# Mutations in a nanobody modelled against an integration host factor-like protein

The starting design was a nanobody whose three complementarity-determining regions (CDRs) lay across a largely helical, acidic surface of an integration host factor-like helix-two turn-helix domain-containing protein from an Acidimicrobiales bacterium. All structures and effects were computed, and none was measured experimentally.

Target sequence: MQTSGEREAAYAHIAAVRSSWAGYKQRVIDGDLSYDEIFVIADEDPVLATMKLLPLIESIPEVGKVRSRRALEGCGIGEAVTVADVKGHDRAALRSALELGSE

Starting nanobody: QVQLVESGGGLVQAGDSLTLSCAASGRTSSLYYMGWFRQHPGKEREFVASIFVKLGSTYYADSVKGRFTISRDDVKNMVYLQMNSLKPEDTAVYYCAASDTPYSSRRAEYYDYWGQGTQVTVSS

Predicted starting complex, target first:
Amino acid sequence: MQTSGEREAAYAHIAAVRSSWAGYKQRVIDGDLSYDEIFVIADEDPVLATMKLLPLIESIPEVGKVRSRRALEGCGIGEAVTVADVKGHDRAALRSALELGSE
Amino acid sequence: QVQLVESGGGLVQAGDSLTLSCAASGRTSSLYYMGWFRQHPGKEREFVASIFVKLGSTYYADSVKGRFTISRDDVKNMVYLQMNSLKPEDTAVYYCAASDTPYSSRRAEYYDYWGQGTQVTVSS
Repeated sequence: MQTSGEREAAYAHIAAVRSSWAGYKQRVIDGDLSYDEIFVIADEDPVLATMKLLPLIESIPEVGKVRSRRALEGCGIGEAVTVADVKGHDRAALRSALELGSE
Repeated sequence: QVQLVESGGGLVQAGDSLTLSCAASGRTSSLYYMGWFRQHPGKEREFVASIFVKLGSTYYADSVKGRFTISRDDVKNMVYLQMNSLKPEDTAVYYCAASDTPYSSRRAEYYDYWGQGTQVTVSS
């Protein structure tokens, strides 16, 4: 029958389900997940790494849809890229193009 | 695998300041968040403040913003909560907490490591 290990595995699965694209997007909307944090987390979390970048950056409170698309175009970054597709120097260039302030 | 020990609680008067400390030990290199929660009698734990360990970004509950400051000493694996302008409503048991998952900066269900708690009492 069920052991304590099987009950613990069920709880771990429920917790893992909360790591989702909708969840990450909502955190950006709420100001609980910053541009820089997206990339730090994605280096270790494949759920975020595989998420399309555009929905995330357009959800940043001070950015929005138009500035996001213009910034991607200005950096030569496609609108269909995932978070993982964008590497170091492109992350910095995009940050600047999005006009993200230090405050 | 992560142990957290709080200190610095006590009895103070309204308007006073107090600093809480949290010493972290164990497998601390995998942490994403460290923070503080508090629990009023008969209530659920509520978020106070947290820090994203790898970048140092900070998050605050609206009720403490401008009065409380979270900071971290990376070398000593210490997290501090500077509490200024204390009010009787700040009376609670304060818990240090940590998460090795990146899922939330502020929701208690995503924090798996907890200290024993330290009582802060603010008299009028």

With each chain numbered sequentially, CDR1 reached target Arg27, Ile41 and Glu44. CDR2 followed the helix bearing target Glu37, Val40 and Ile41, with nanobody Phe52 against all three, while CDR3 met target Tyr24, Arg27, Asp32 and Ile41. Each candidate carried one nanobody mutation and was compared with the baseline, the best design up to that point.

## Tyrosine 33 to tryptophan

Tyr33 in CDR1 hydrogen-bonded to target Arg27. Tryptophan was predicted to impair binding. The candidate could not be placed reliably, perhaps because the larger ring lacked the hydroxyl.

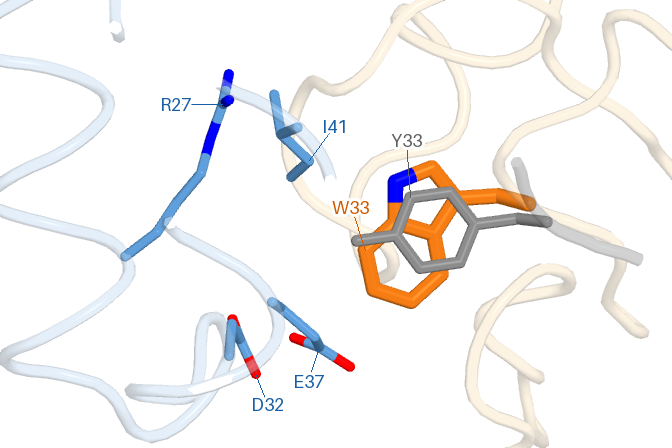
Tyrosine 33 to tryptophan, with the old side chain gray, the new one orange and target Arg27, Asp32, Glu37 and Ile41 blue. In every panel, a dashed line is a polar contact in that particular model; only those that persist from model to model count as bonds in the text.

## Threonine 58 to lysine

Thr58 in CDR2 made no consistent target contact. With lysine, the predicted effect was neutral, and threonine stayed. Lysine also found no partner, so its charge probably went unused.

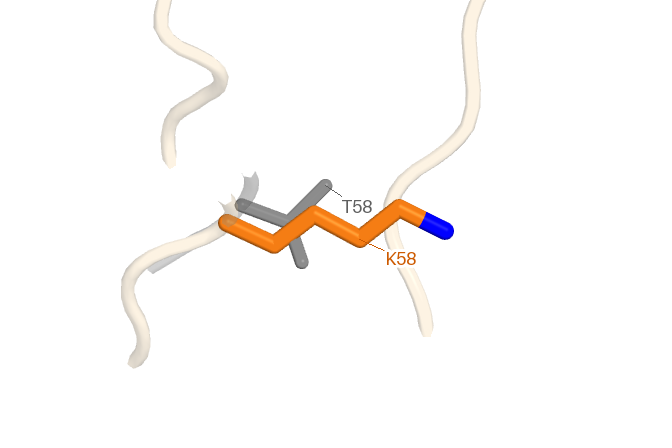
Threonine 58 to lysine, with no target residue close enough to show.

## Serine 104 to glycine

Ser104 in CDR3 only grazed target Arg27. The modelled interface improved with glycine, which entered the baseline. Gly104 brushed target Arg27 and Asp32, and its small size or backbone freedom may have helped the loop settle.

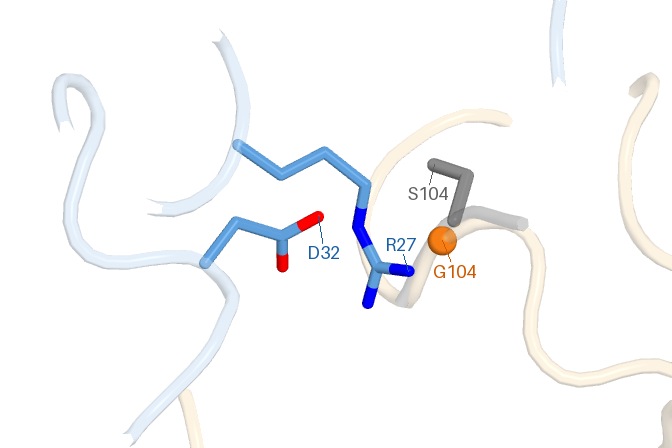
Serine 104 to glycine beside target Arg27 and Asp32.

## Glycine 104 to asparagine

Gly104, lightly touching target Arg27 and Asp32, was next exchanged for asparagine. The predicted effect was strongly negative. No dependable binding arrangement emerged, suggesting little room here.

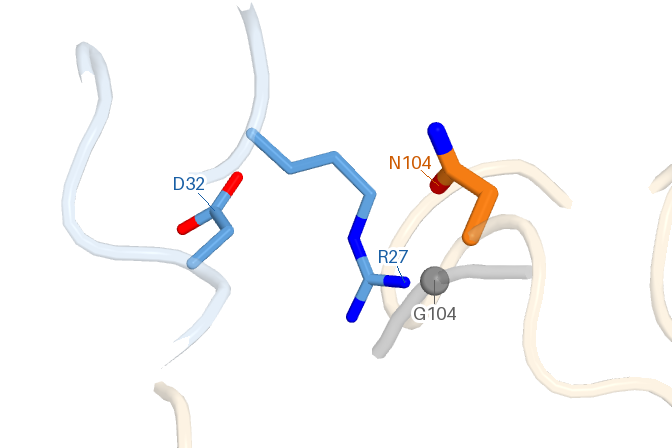
Glycine 104 to asparagine beside target Arg27 and Asp32.

## Tyrosine 33 to glycine

Glycine removed the side chain that bonded to target Arg27. The modelled interface deteriorated sharply. The nanobody's position became uncertain, plausibly through loss of that bond and the ring presenting it.

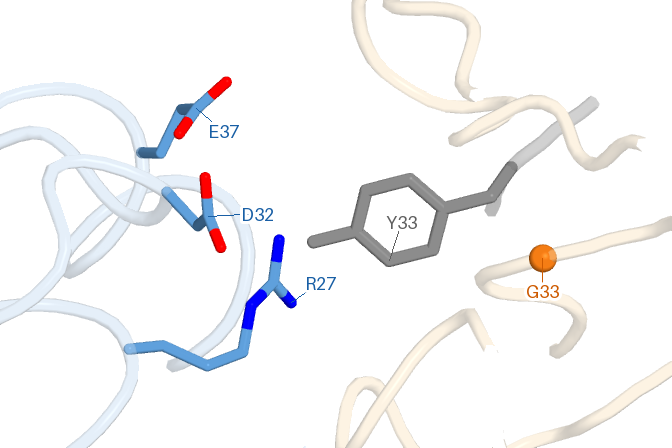
Tyrosine 33 to glycine near target Arg27, Asp32 and Glu37.

## Tyrosine 59 to phenylalanine

Tyr59 in CDR2 rested against target Asp32 and Glu37, hydrogen-bonding to the latter. Phenylalanine was predicted to impair binding severely and gave no reliable complex. Since only the hydroxyl was removed, its bond to the carboxylate probably mattered.

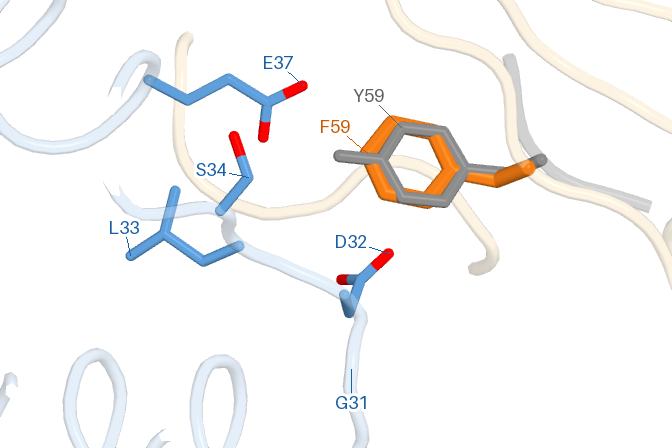
Tyrosine 59 to phenylalanine near target Asp32 and Glu37.

## Threonine 101 to tryptophan

Thr101 in CDR3 had no regular partner on the target. Tryptophan had a large negative predicted effect. The complex was left unresolved, and although bulk may have distorted the loop, the contacts offered no explanation.

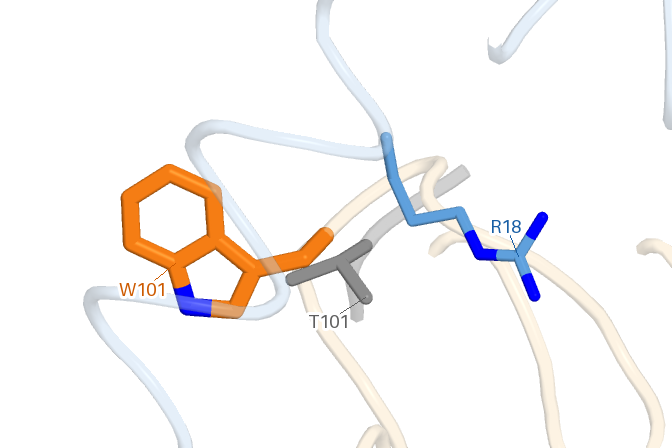
Threonine 101 to tryptophan near target Arg18.

## Threonine 101 to lysine

The same non-contacting threonine was changed to lysine, and the modelled interface deteriorated. Lysine formed no lasting contact either, and the loop may have preferred a compact residue.

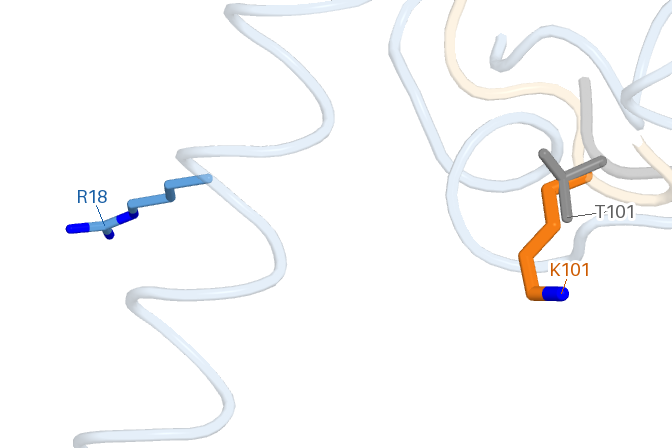
Threonine 101 to lysine near target Arg18.

## Leucine 55 to valine

Leu55 in CDR2 lay against target Asp36, Glu37 and Val40. The predicted effect of valine was negative. It reached only Asp36, apparently being too short, and nanobody Lys54 lost its salt bridge to target Glu44.

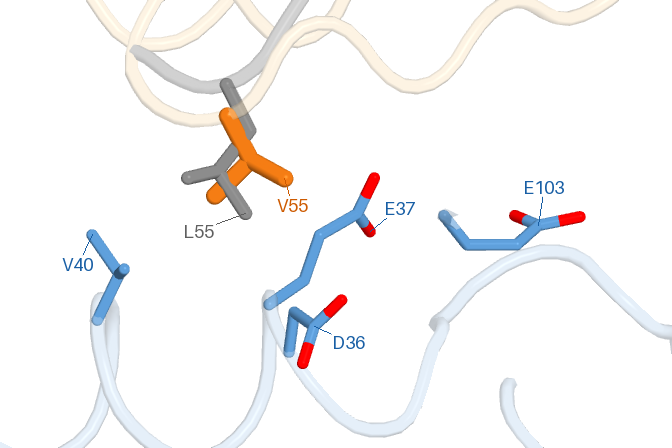
Leucine 55 to valine beside target Asp36, Glu37 and Val40.

## Leucine 55 to glycine

Glycine deleted the side chain covering target Asp36, Glu37 and Val40. This was predicted to impair binding, and Gly55 held no contact. Nanobody Ser57 moved its hydrogen bond from target Glu37 to Ser34 while resting against Glu37, and nanobody Arg106 bonded to the backbone of target Gly31. These gains seemingly could not replace the leucine's packing.

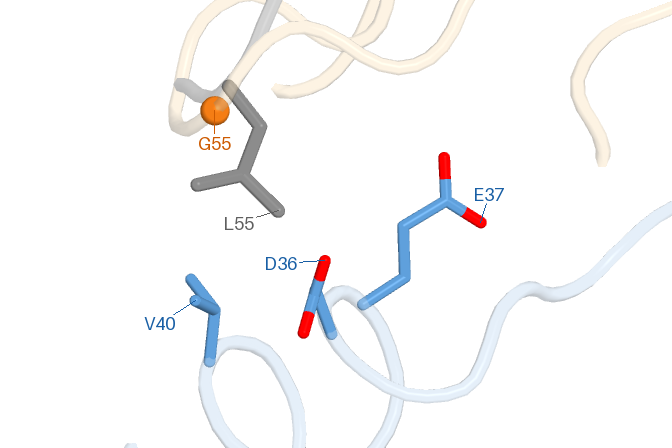
Leucine 55 to glycine beside target Asp36, Glu37 and Val40.

## Tyrosine 33 to serine

Serine offered a hydroxyl on a shorter side chain than the tyrosine bonded to target Arg27. Its predicted effect was strongly negative. No trustworthy placement was found, suggesting that the hydroxyl needed the ring's reach.

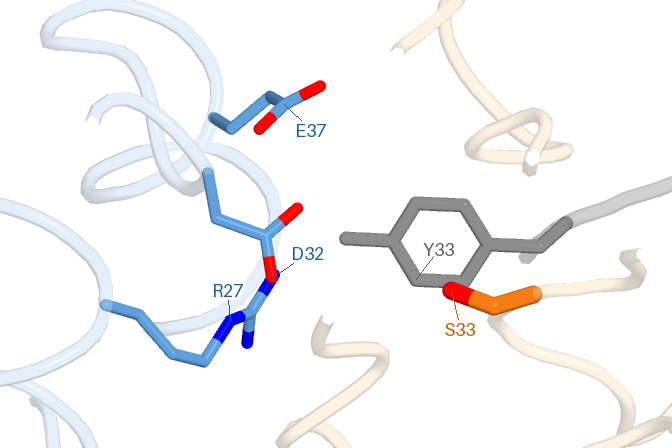
Tyrosine 33 to serine near target Arg27, Asp32 and Glu37.

## Serine 105 to arginine

In the baseline, Ser105 of CDR3 hydrogen-bonded to target Asp32 through both backbone and side chain. With arginine, the modelled interface deteriorated greatly, leaving no clear binding mode. Crowding probably outweighed any attraction to the aspartate.

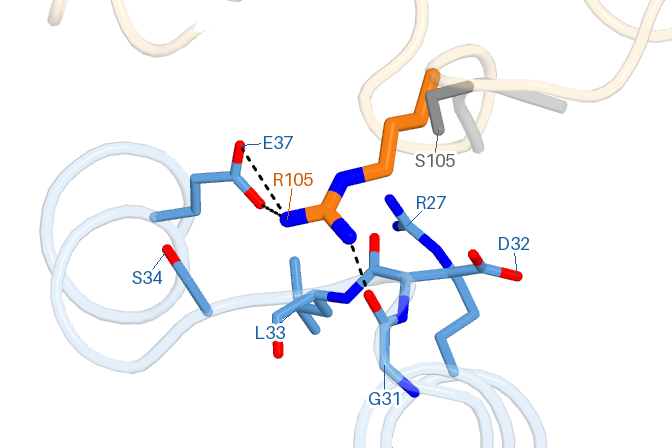
Serine 105 to arginine near target Arg27, Asp32 and Glu37.

## Tyrosine 32 to tryptophan

Nanobody Tyr32 in CDR1 contacted target Ile41 and hydrogen-bonded to Glu44. Tryptophan was predicted to improve binding and was carried forward. It spread over target Val40, Ile41 and Glu44. This broader packing apparently outweighed losing both the hydrogen bond and the salt bridge from nanobody Lys54 to Glu44.

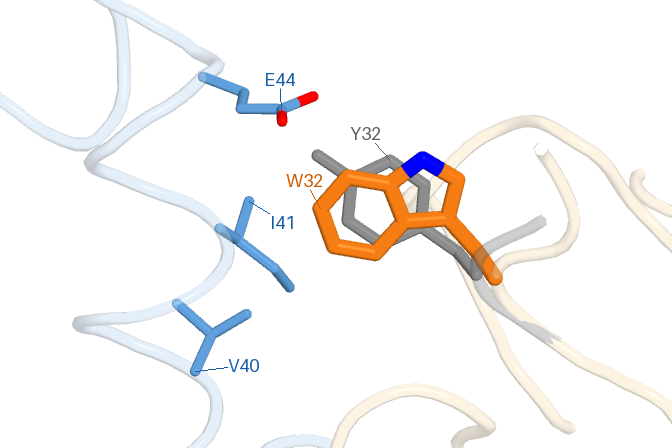
Tyrosine 32 to tryptophan beside target Val40, Ile41 and Glu44.

## Tyrosine 103 to arginine

Tyr103 in CDR3 now leaned on target Arg18 and Ser19, with its backbone bonded to Arg27. Arginine left the modelled interface about as good and was not adopted. The backbone bond survived, while the ring's contacts vanished, as did those of nanobody Tyr110 with target Ile14 and Arg18, implying that they contributed little.

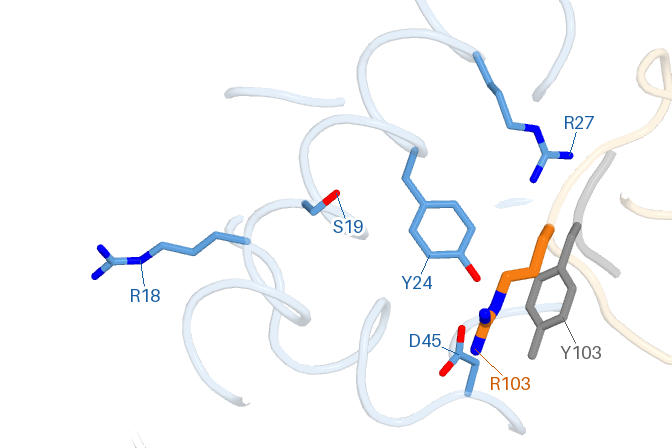
Tyrosine 103 to arginine near target Arg18, Ser19 and Arg27.

## Glycine 104 to leucine

Leucine replaced the glycine that skimmed target Arg27 and Asp32. It was predicted to impair binding greatly. Leu104 pressed against Asp32, and nanobody Ser105 lost its side-chain bond to that residue, again suggesting a cramped site.

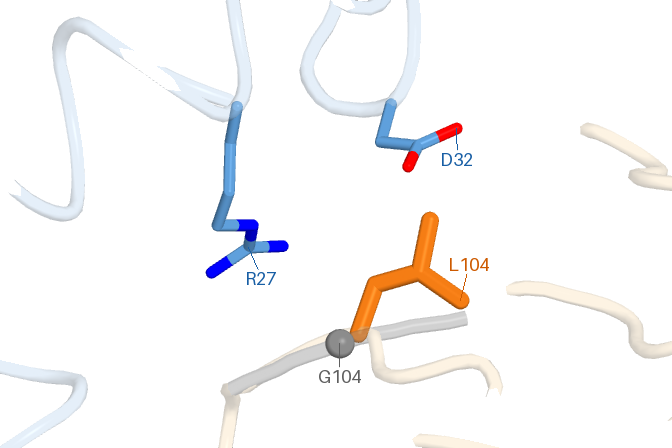
Glycine 104 to leucine beside target Arg27 and Asp32.

## Glutamate 109 to tryptophan

Glu109 in CDR3 bonded through its backbone to target Arg18. The predicted effect of tryptophan was positive, and it joined the baseline. Trp109 merely grazed target His13, while nanobody Ser105 lost its side-chain bond to target Asp32 and nanobody Tyr110 left target Ile14 and Arg18. These contacts did not explain the gain, though removing a negative charge may have suited the acidic target.

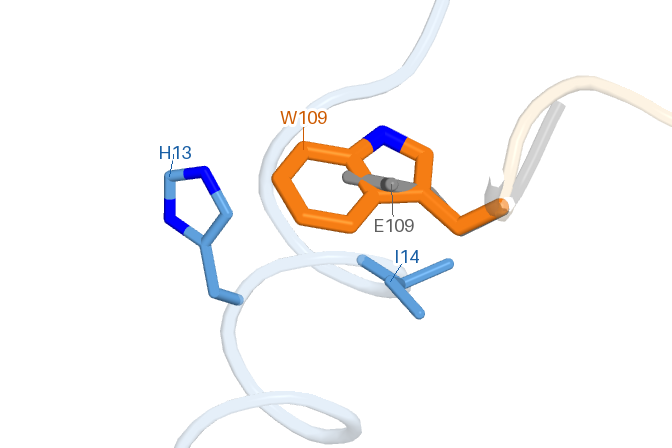
Glutamate 109 to tryptophan near target His13 and Ile14, with the old nanobody overlaid on the new pose.

## Tyrosine 59 to phenylalanine in the updated baseline

Tyr59 still touched target Asp32 and bonded to Glu37. With phenylalanine, the modelled interface deteriorated severely. The ring only brushed target Gly31, and nanobody Arg106 lost its salt bridge to target Asp32, although nanobody Ser105 regained its bond there. The hydroxyl seemed to hold this region in place.

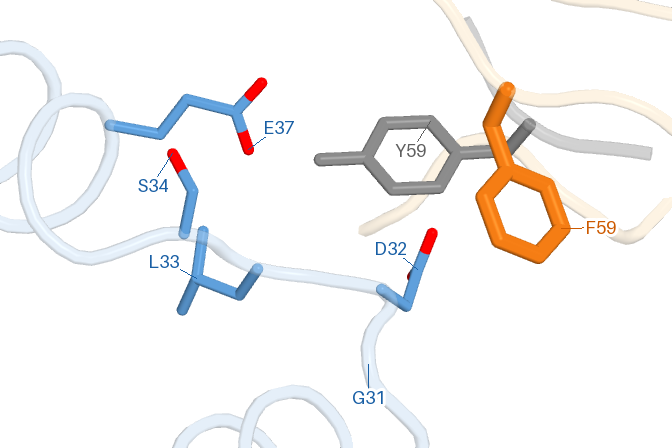
Tyrosine 59 to phenylalanine near target Gly31, Asp32 and Glu37.

## Tyrosine 33 to leucine

Leucine put a nonpolar side chain where tyrosine bonded to target Arg27. A strongly negative predicted effect followed, with no convincing fit. Hydrophobic bulk apparently could not substitute for the hydroxyl-bearing ring.

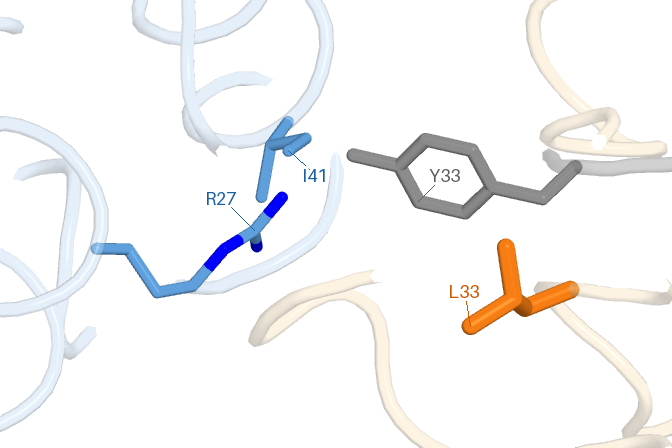
Tyrosine 33 to leucine near target Arg27 and Ile41.

## Tyrosine 103 to tryptophan

In this baseline, Tyr103 contacted only target Ser19. Tryptophan left predicted binding essentially unchanged, so tyrosine remained. Trp103 lay against target Ser20, Gly23, Tyr24 and Arg27 and hydrogen-bonded to Tyr24, while nanobody Arg107 gained a salt bridge to target Asp30. Why these extra contacts brought no benefit was unclear.

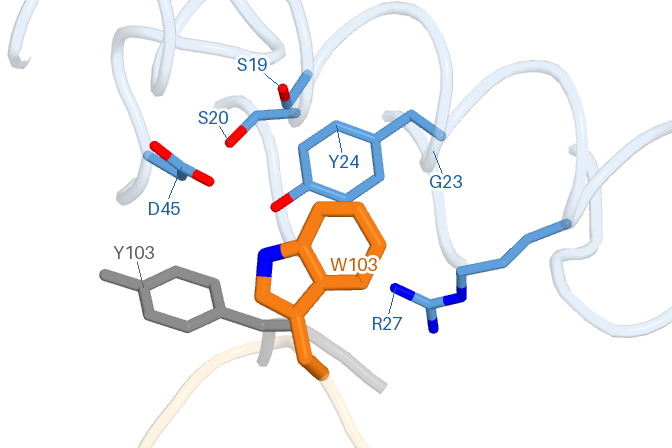
Tyrosine 103 to tryptophan near target Ser19, Ser20, Gly23, Tyr24 and Arg27.

## The resulting design and the target's preferences

The best design combined serine 104 to glycine, tyrosine 32 to tryptophan and glutamate 109 to tryptophan. Its modelled interface improved greatly on the start, although confidence in that interface was moderate.

Final nanobody: QVQLVESGGGLVQAGDSLTLSCAASGRTSSLWYMGWFRQHPGKEREFVASIFVKLGSTYYADSVKGRFTISRDDVKNMVYLQMNSLKPEDTAVYYCAASDTPYGSRRAWYYDYWGQGTQVTVSS

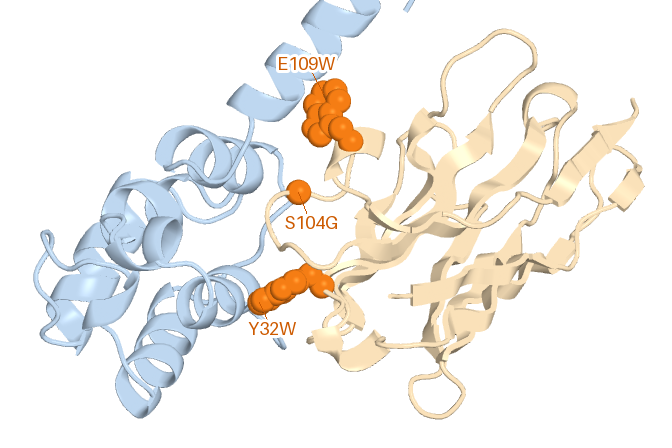
The final complex, with the target pale blue, the nanobody pale orange and the mutated side chains as orange spheres.

The predictions favored a binder that covered the target helix around Glu37, Val40 and Ile41 with large hydrophobic side chains, here Trp32, Phe52 and Leu55. Beside this patch they favored tyrosines at nanobody positions 33 and 59, bonded to target Arg27 and Glu37 respectively. Nanobody Ser57, Pro102 and Arg106 added polar links to target Glu37, Arg27 and Asp32, but, like Phe52, were never varied.

In CDR3, the predictions preferred glycine at 104 and tryptophan at 109, and were indifferent among the residues tried at 103. They argued against replacing Tyr33 or Tyr59, shortening Leu55, or adding bulk at nanobody positions 101, 104 and 105.